# Side-chain swaps in a minibinder against an archaeal nucleotidyl transferase domain protein

The target was a polymerase nucleotidyl transferase domain-containing protein from Archaea.

Target sequence: MDRKKALIKDLSIFKNKINKKYSVDKMIFFGSRAKGKPKKDSDIDMVIVSKYFQGKKFRYRPLGMYTYWNLDYPVDFLCYTPEEFDKLKNQVTIVKEAVKEGIEI

Starting minibinder: QNFIPISPAKRRQYLRKLPMFGRYLGDDDMTREDIEEILPMLQPIPKTGVDYDETVRLINRAKARLAQ

Folding the sequences together gives this model.
Amino acid sequence: MDRKKALIKDLSIFKNKINKKYSVDKMIFFGSRAKGKPKKDSDIDMVIVSKYFQGKKFRYRPLGMYTYWNLDYPVDFLCYTPEEFDKLKNQVTIVKEAVKEGIEI
Amino acid sequence: QNFIPISPAKRRQYLRKLPMFGRYLGDDDMTREDIEEILPMLQPIPKTGVDYDETVRLINRAKARLAQ
Repeated sequence: MDRKKALIKDLSIFKNKINKKYSVDKMIFFGSRAKGKPKKDSDIDMVIVSKYFQGKKFRYRPLGMYTYWNLDYPVDFLCYTPEEFDKLKNQVTIVKEAVKEGIEI
Repeated sequence: QNFIPISPAKRRQYLRKLPMFGRYLGDDDMTREDIEEILPMLQPIPKTGVDYDETVRLINRAKARLAQ
């Protein structure tokens, strides 16, 4: 199996695991690994959209998800409410980049 | 509870985040819910590494904040 296809399958499994707690509306894999051009220590970059993040400070939103992360890749989670996602995807933001160039899981 | 075995891969990813967990537990603005989300992540660490002492220190800090 192609490494990128295997990774996408593993990310789908991860999404299913976190969905029980987070009710994930959308998860987008983006950045250099999604484009097939990773450097050696590149993070897996992901946008995660869920109502669960309402009222939480942005930097604390990913905390609970690291418990579910079992892949041997460094990971960055960018966590937004649906309202924030809808607004930011229409502005010059990393969210717009993720929507345009990423892979929805 | 003692050490819970984790894969080498999971341990590497935990170690990358350990300094971040330390900074966050020093911040005033974590809610009780935020602290309750960090605490389970601090549990699966082998007793044999230097990171064990730091992990135990952070567990104790989180529990102390939750007891307030």

Every structure and outcome here was computed by prediction, and none was measured in an experiment.

## Q13R

The swap Q13R, in the binder's first helix, was predicted to be harmful. Q13 had rested against target Y73, whereas the arginine mutant could not be placed reliably on the target. A longer, charged side chain may have suited this loop poorly. The starting sequence remained the working design.

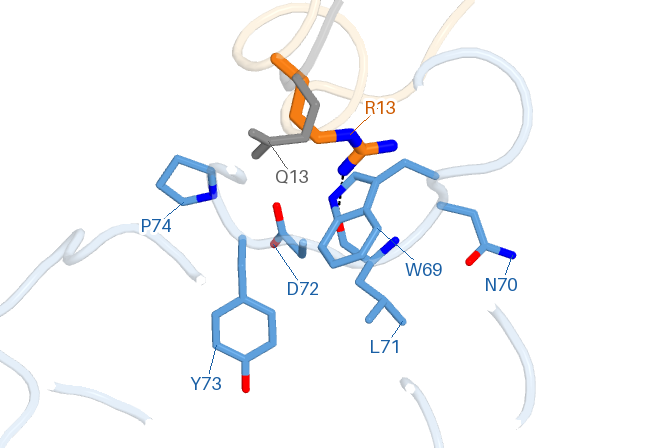
Q13R beside target L71, D72, Y73 and P74, with the old side chain gray, the new one orange and target residues blue. The close-ups each come from a single predicted structure, whose polar contacts are dashed; some don't hold up in repeat predictions, and the text doesn't count them.

## Q13N

At the same position, Q13N was predicted to be helpful. The contact with target Y73 gave way to a hydrogen bond to the backbone of target L71. Asparagine carries the same amide on a shorter stem, which probably put it at a convenient distance from that backbone. This mutant became the working design.

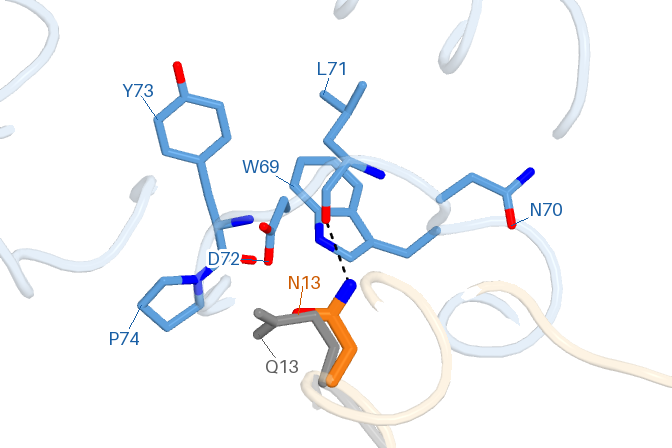
Q13N beside the target loop from W69 to P74.

## K17L

K17L, one turn along the helix, was computed to be unfavorable and was dropped. Leucine still lay against target Y66, but its hydrocarbon side chain could not replace lysine's hydrogen bond to the target V75 backbone. Hydrogen bonds from binder K10 to target N70 and from binder Y24 to the target R59 backbone also disappeared. These uncompensated polar losses plausibly explained the decline.

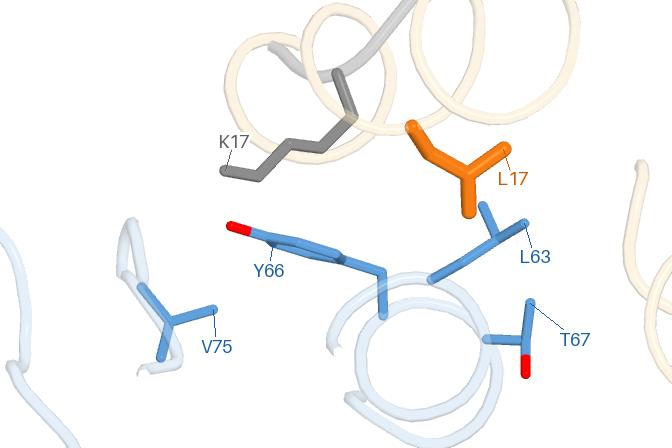
K17L near target L63, Y66, T67 and V75.

## K10N, F21L and D27L

Together, K10N, F21L and D27L were predicted to be very harmful, and no dependable binding geometry emerged. In the working design, K10 had hydrogen-bonded to target N70 and the T67 backbone, F21 had covered target L63, and D27 had engaged target R59 and Y60. The swaps shortened a donor, removed a ring and erased a charge all at once, so the damage could not be apportioned. None was kept.

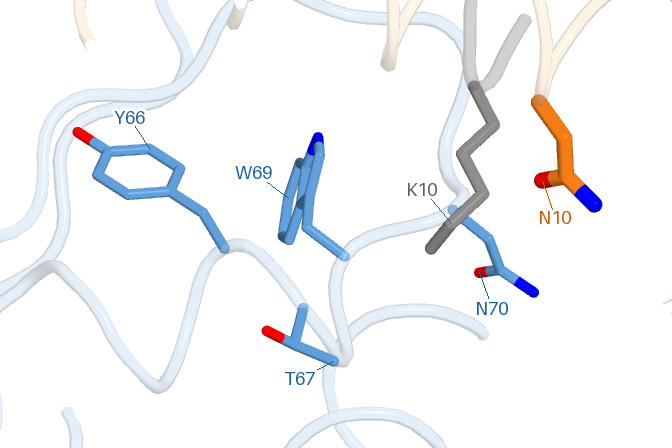
K10N near target Y66, T67, W69 and N70.

## R16Y, D29E and D34V

The mutant carrying R16Y, D29E and D34V was computed to be strongly unfavorable and was set aside. Binder R16 had touched target P74, while D29 and D34 had both met target Y60, with D29 also forming a salt bridge to target R59. Disturbing two partners of the same tyrosine may have been costly, but the mutant's placement was too uncertain to show this.

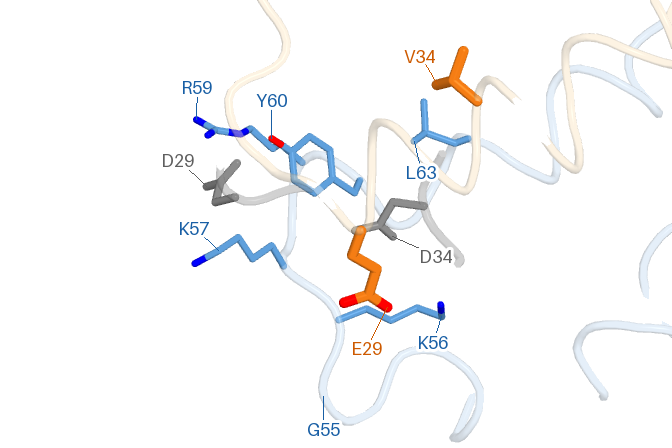
D29E and D34V, laid onto the earlier design's pose, near target K56, K57, R59 and Y60.

## M20Q, D27E and E37D

Combining M20Q, D27E and E37D was predicted to be harmless, with no clear gain. Binder position 20 lost its hold on target Y66. E27 kept the salt bridge to target R59 without the hydrogen bond to Y60, and D37 kept the bridge to target K21 without the bond to Y52. New contacts, including a salt bridge from binder R16 to target D72, may have offset the losses. The working design stayed as it was.

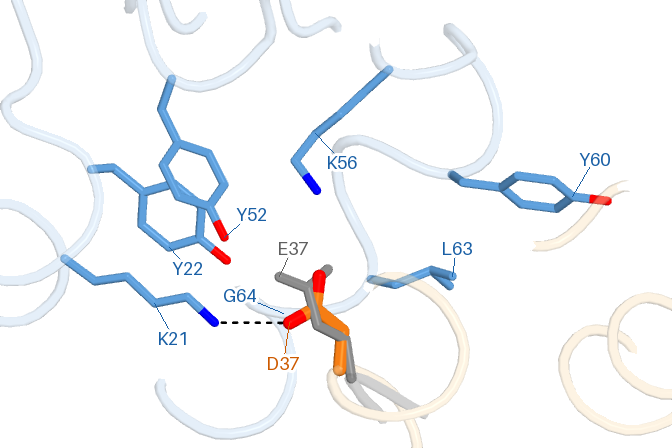
E37D near target K21, Y52, L63 and G64.

## D27E, E37N and P40A

The set D27E, E37N and P40A was computed to be favorable, and all three were carried forward. E27 preserved both the salt bridge to target R59 and the hydrogen bond to Y60. In the second helix, N37 settled against target L63 and G64, giving up the bonds to K21 and Y52, while binder E33 took over the pairing with target K21. A40 only grazed target T67, although replacing proline may have steadied the helix. No single swap could be credited.

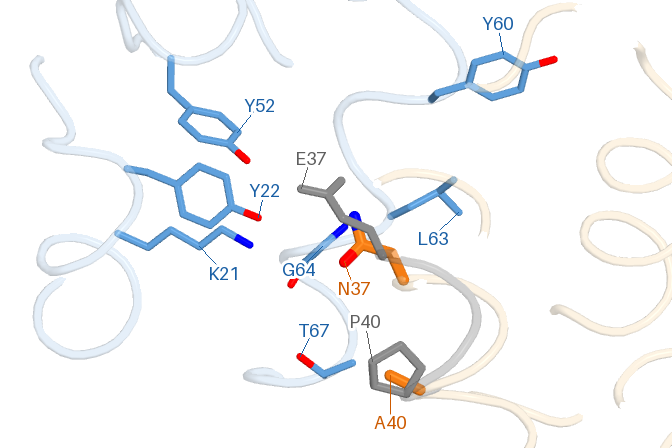
E37N and P40A near target K21, Y52, L63, G64 and T67.

## Y14V, E27I and A40S

Y14V, E27I and A40S were jointly predicted to be severely harmful and were discarded. Binder Y14 and A40 had made only glancing contacts, whereas E27 had bonded to target R59 and Y60 in ways isoleucine cannot. The lost carboxylate was therefore a reasonable suspect, though valine could also have weakened the first helix. No trustworthy complex was available to separate these possibilities.

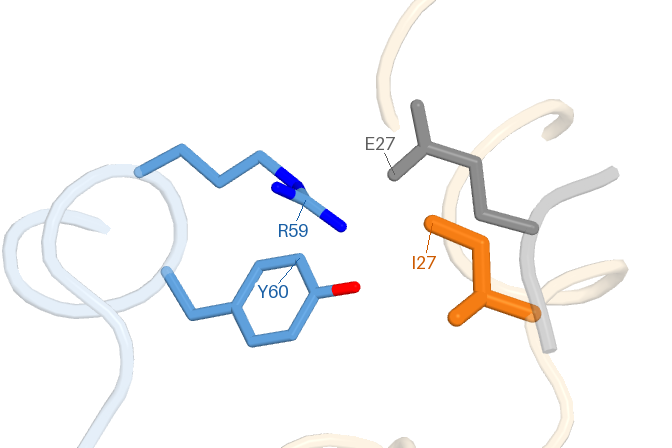
E27I beside target R59 and Y60.

## Y24R, D29E and D34T

The combination of Y24R, D29E and D34T was computed to be highly unfavorable and was not retained. Binder Y24 had nestled among target R59, Y60 and L63 and hydrogen-bonded to the R59 backbone. Arginine brought positive charge toward an already basic patch, while the other swaps altered two more partners of target Y60. Repulsion and lost ring packing were plausible causes, but the mutant had no reliable docked arrangement.

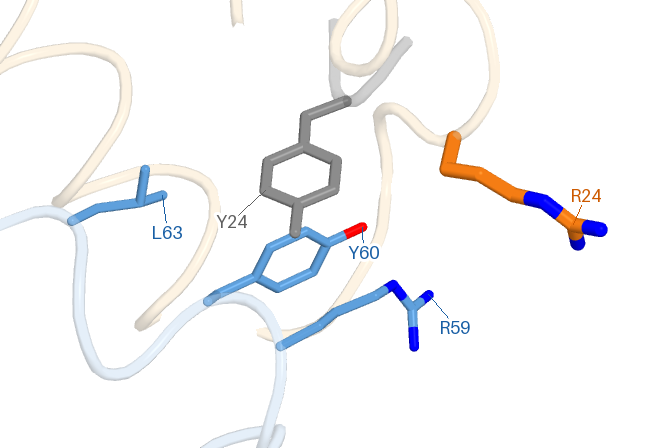
Y24R, laid onto the earlier design's pose, near target R59, Y60 and L63.

## A40S

On its own, A40S was predicted to be harmful, so alanine stayed. Both residues merely brushed target T67, and the accompanying shifts in packing by binder M20, F21 and M41 gave no clear explanation. Serine's weaker preference for helices may have mattered. The penalty was smaller than when Y14V and E27I accompanied it, suggesting that those swaps had added harm.

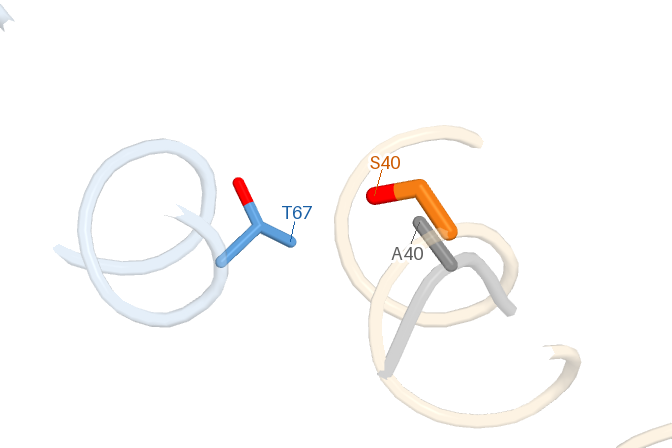
A40S beside target T67.

## R12K, E27D and D29E

Three charge-preserving swaps, R12K, E27D and D29E, were computed to be unfavorable and were left behind. K12 lost arginine's salt bridge to target D72, while D27 held the same partners as E27. E29 paired with target K57, abandoning aspartate's bonds to R59 and Y60. Reach and shape thus seemed to matter in addition to charge. Every mutant containing D29E had fared poorly, although none tested it alone.

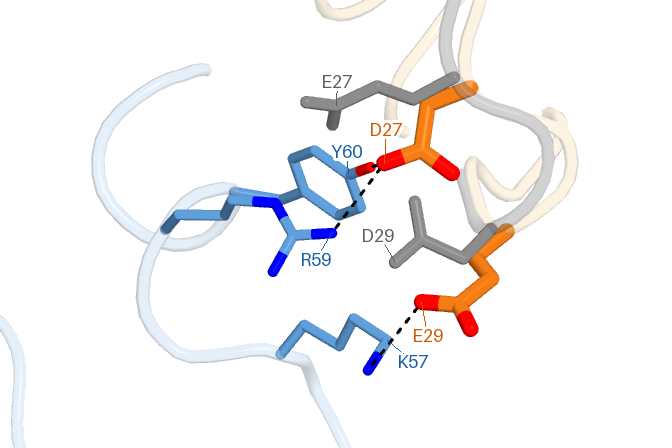
D29E and E27D beside target K57, R59 and Y60.

## P44I

P44I, in the second helix, was predicted to be harmful and was not adopted. Neither residue made a lasting contact with the target. Elsewhere, binder K17 gained a salt bridge to target D76, and binder M41 exchanged target L63 for T67. These changes did not account for the result.

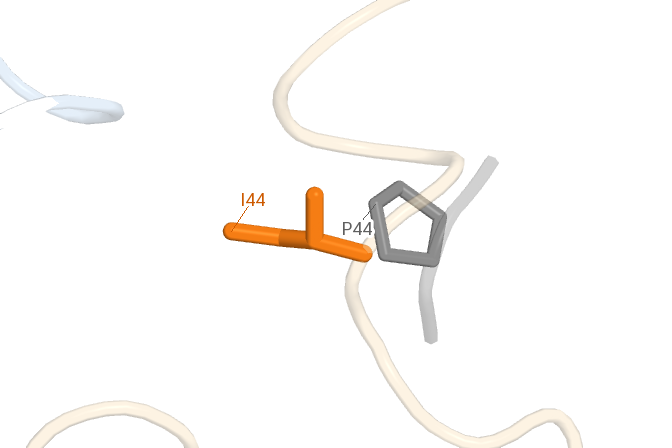
P44I, with no target residue close enough to be drawn.

## N13Y

N13Y was computed to be strongly unfavorable, leaving the working design unchanged. The tyrosine gave up the bond to target L71, spread over target Y66, P74 and V75, and hydrogen-bonded to the V75 backbone. Meanwhile, binder K10 traded its bonds to target T67 and N70 for one to W69, and binder R12 lost its bridge to target D72. The bulky ring may have won its contacts at the expense of the surrounding fit.

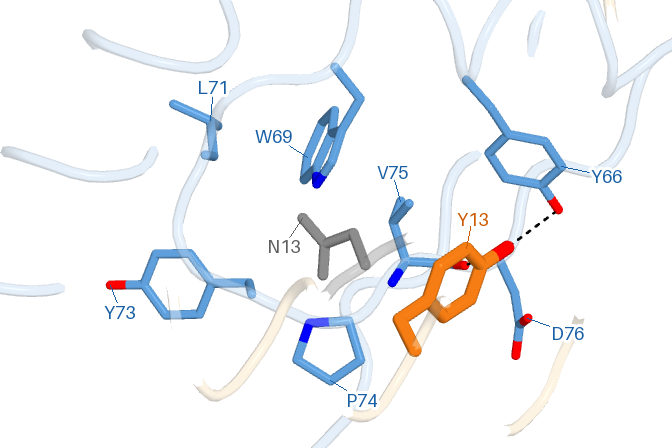
N13Y among target Y66, L71, P74 and V75.

## N13Q, K17L and P44I

Made together, N13Q, K17L and P44I were predicted to be helpful, and the mutant became the working design. Q13 lay against target P74 and hydrogen-bonded to the V75 backbone, L17 met target Y66, and I44 now reached target T67. Binder S7 and A9 gained contacts with target D72 and Y73, respectively. Binder K10 and R12 lost the same bonds as with N13Y, so those losses alone did not decide the outcome.

K17L and P44I had each been unfavorable alone, and asparagine had earlier outranked glutamine. The swaps therefore appeared to depend on their context. One possibility was that glutamine supplied the bond to target V75 that leucine could not make, without tyrosine's bulk.

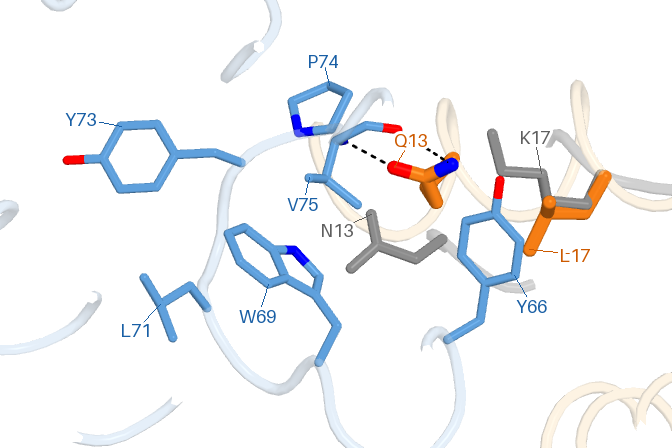
N13Q and K17L near target Y66, Y73, P74 and V75.

## A40L

Enlarging the alanine through A40L was computed to be unfavorable, and the swap was dropped. Leucine made no more than the same faint contact with target T67, leaving the penalty unexplained. Since leucine favors helices, helix preference alone could not account for alanine's advantage over both serine and leucine.

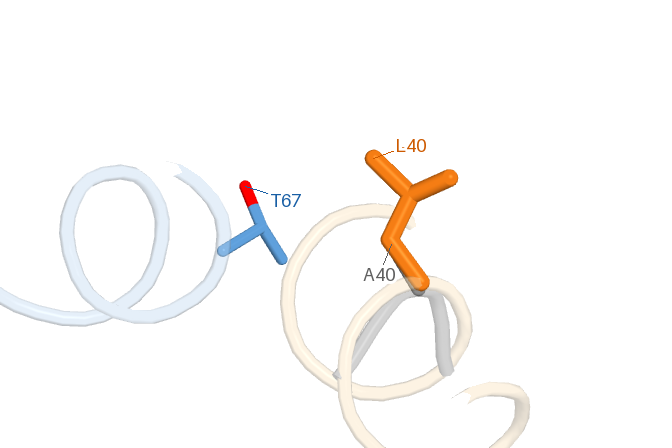
A40L beside target T67.

## R12V

R12V was predicted to be harmless, ranking about level with the working design, which kept its arginine. R12 had by now formed a salt bridge with target D41, whereas valine only skimmed target P74. The bridge apparently contributed little, as can happen when water competes for charged groups.

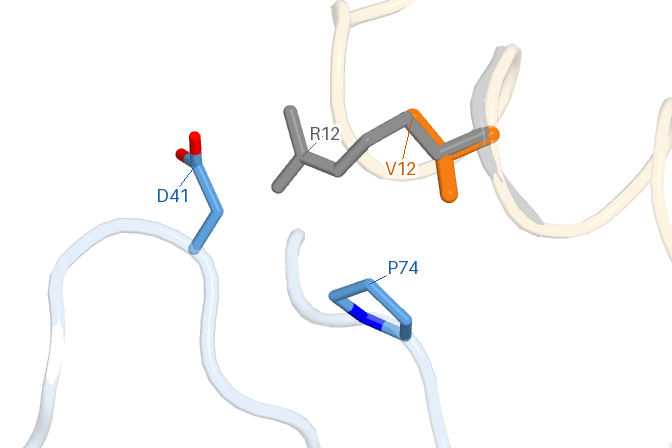
R12V near target D41 and P74.

## Q13L, D34Y and I44R

The mutant with Q13L, D34Y and I44R was predicted to be very harmful and was rejected. L13 touched target Y66 and W69 but lacked the hydrogen bond to V75, and binder A9 lost contact with target Y73 and P74. Y34 extended across target K56, Y60, R61 and L63, while R44 lost isoleucine's contact with target T67. Broader packing at one site seemingly failed to repay losses at the others, although the three effects were not separated.

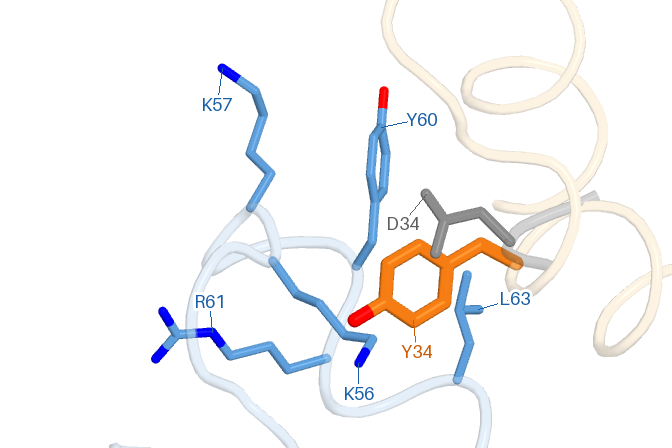
D34Y among target K56, Y60, R61 and L63.

## The resulting design

The best design in the series was the one formed by N13Q, K17L and P44I. It ranked far above the start and had a confidently predicted interface. With position 13 back at glutamine, its net swaps were K17L, D27E, E37N, P40A and P44I.

Final sequence: QNFIPISPAKRRQYLRLLPMFGRYLGEDDMTREDIENILAMLQIIPKTGVDYDETVRLINRAKARLAQ

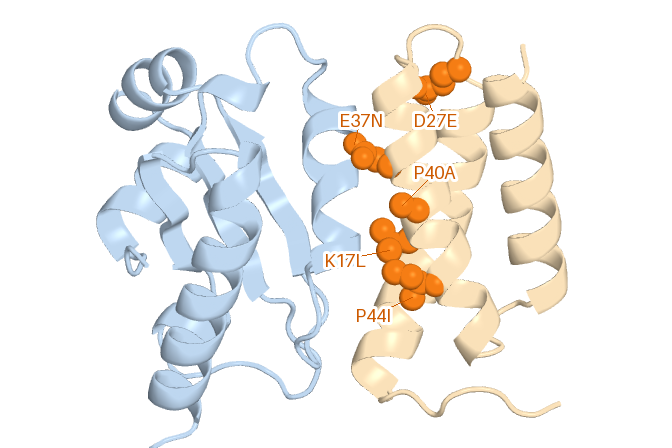
The whole final complex, with the target pale blue, the binder pale orange and side chains that differ from the start as orange spheres.

## What the predictions favor

Around target K57, R59 and Y60, the predictions favored a tyrosine at binder position 24, either acidic residue at 27, and aspartates at 29 and 34. Mutants with a hydrophobic residue at 27, arginine at 24 or glutamate at 29 all fared poorly, though always alongside other swaps. Binder E33 added charge pairing with target K21 and K56.

Along target L63, Y66 and T67, the preferred surface was largely nonpolar, supplied by binder L17, F21, I38, M41 and I44. L17 and I44 were favored only when introduced together with Q13. At the margin, binder position 40 did better with alanine than with serine or leucine, while position 12 tolerated valine.

Facing the target backbone from L71 to V75, the predictions favored an amide at binder position 13: asparagine alongside K17, or glutamine alongside L17 and I44. Arginine and tyrosine were the side chains most clearly disfavored there, even though tyrosine touched more of the target.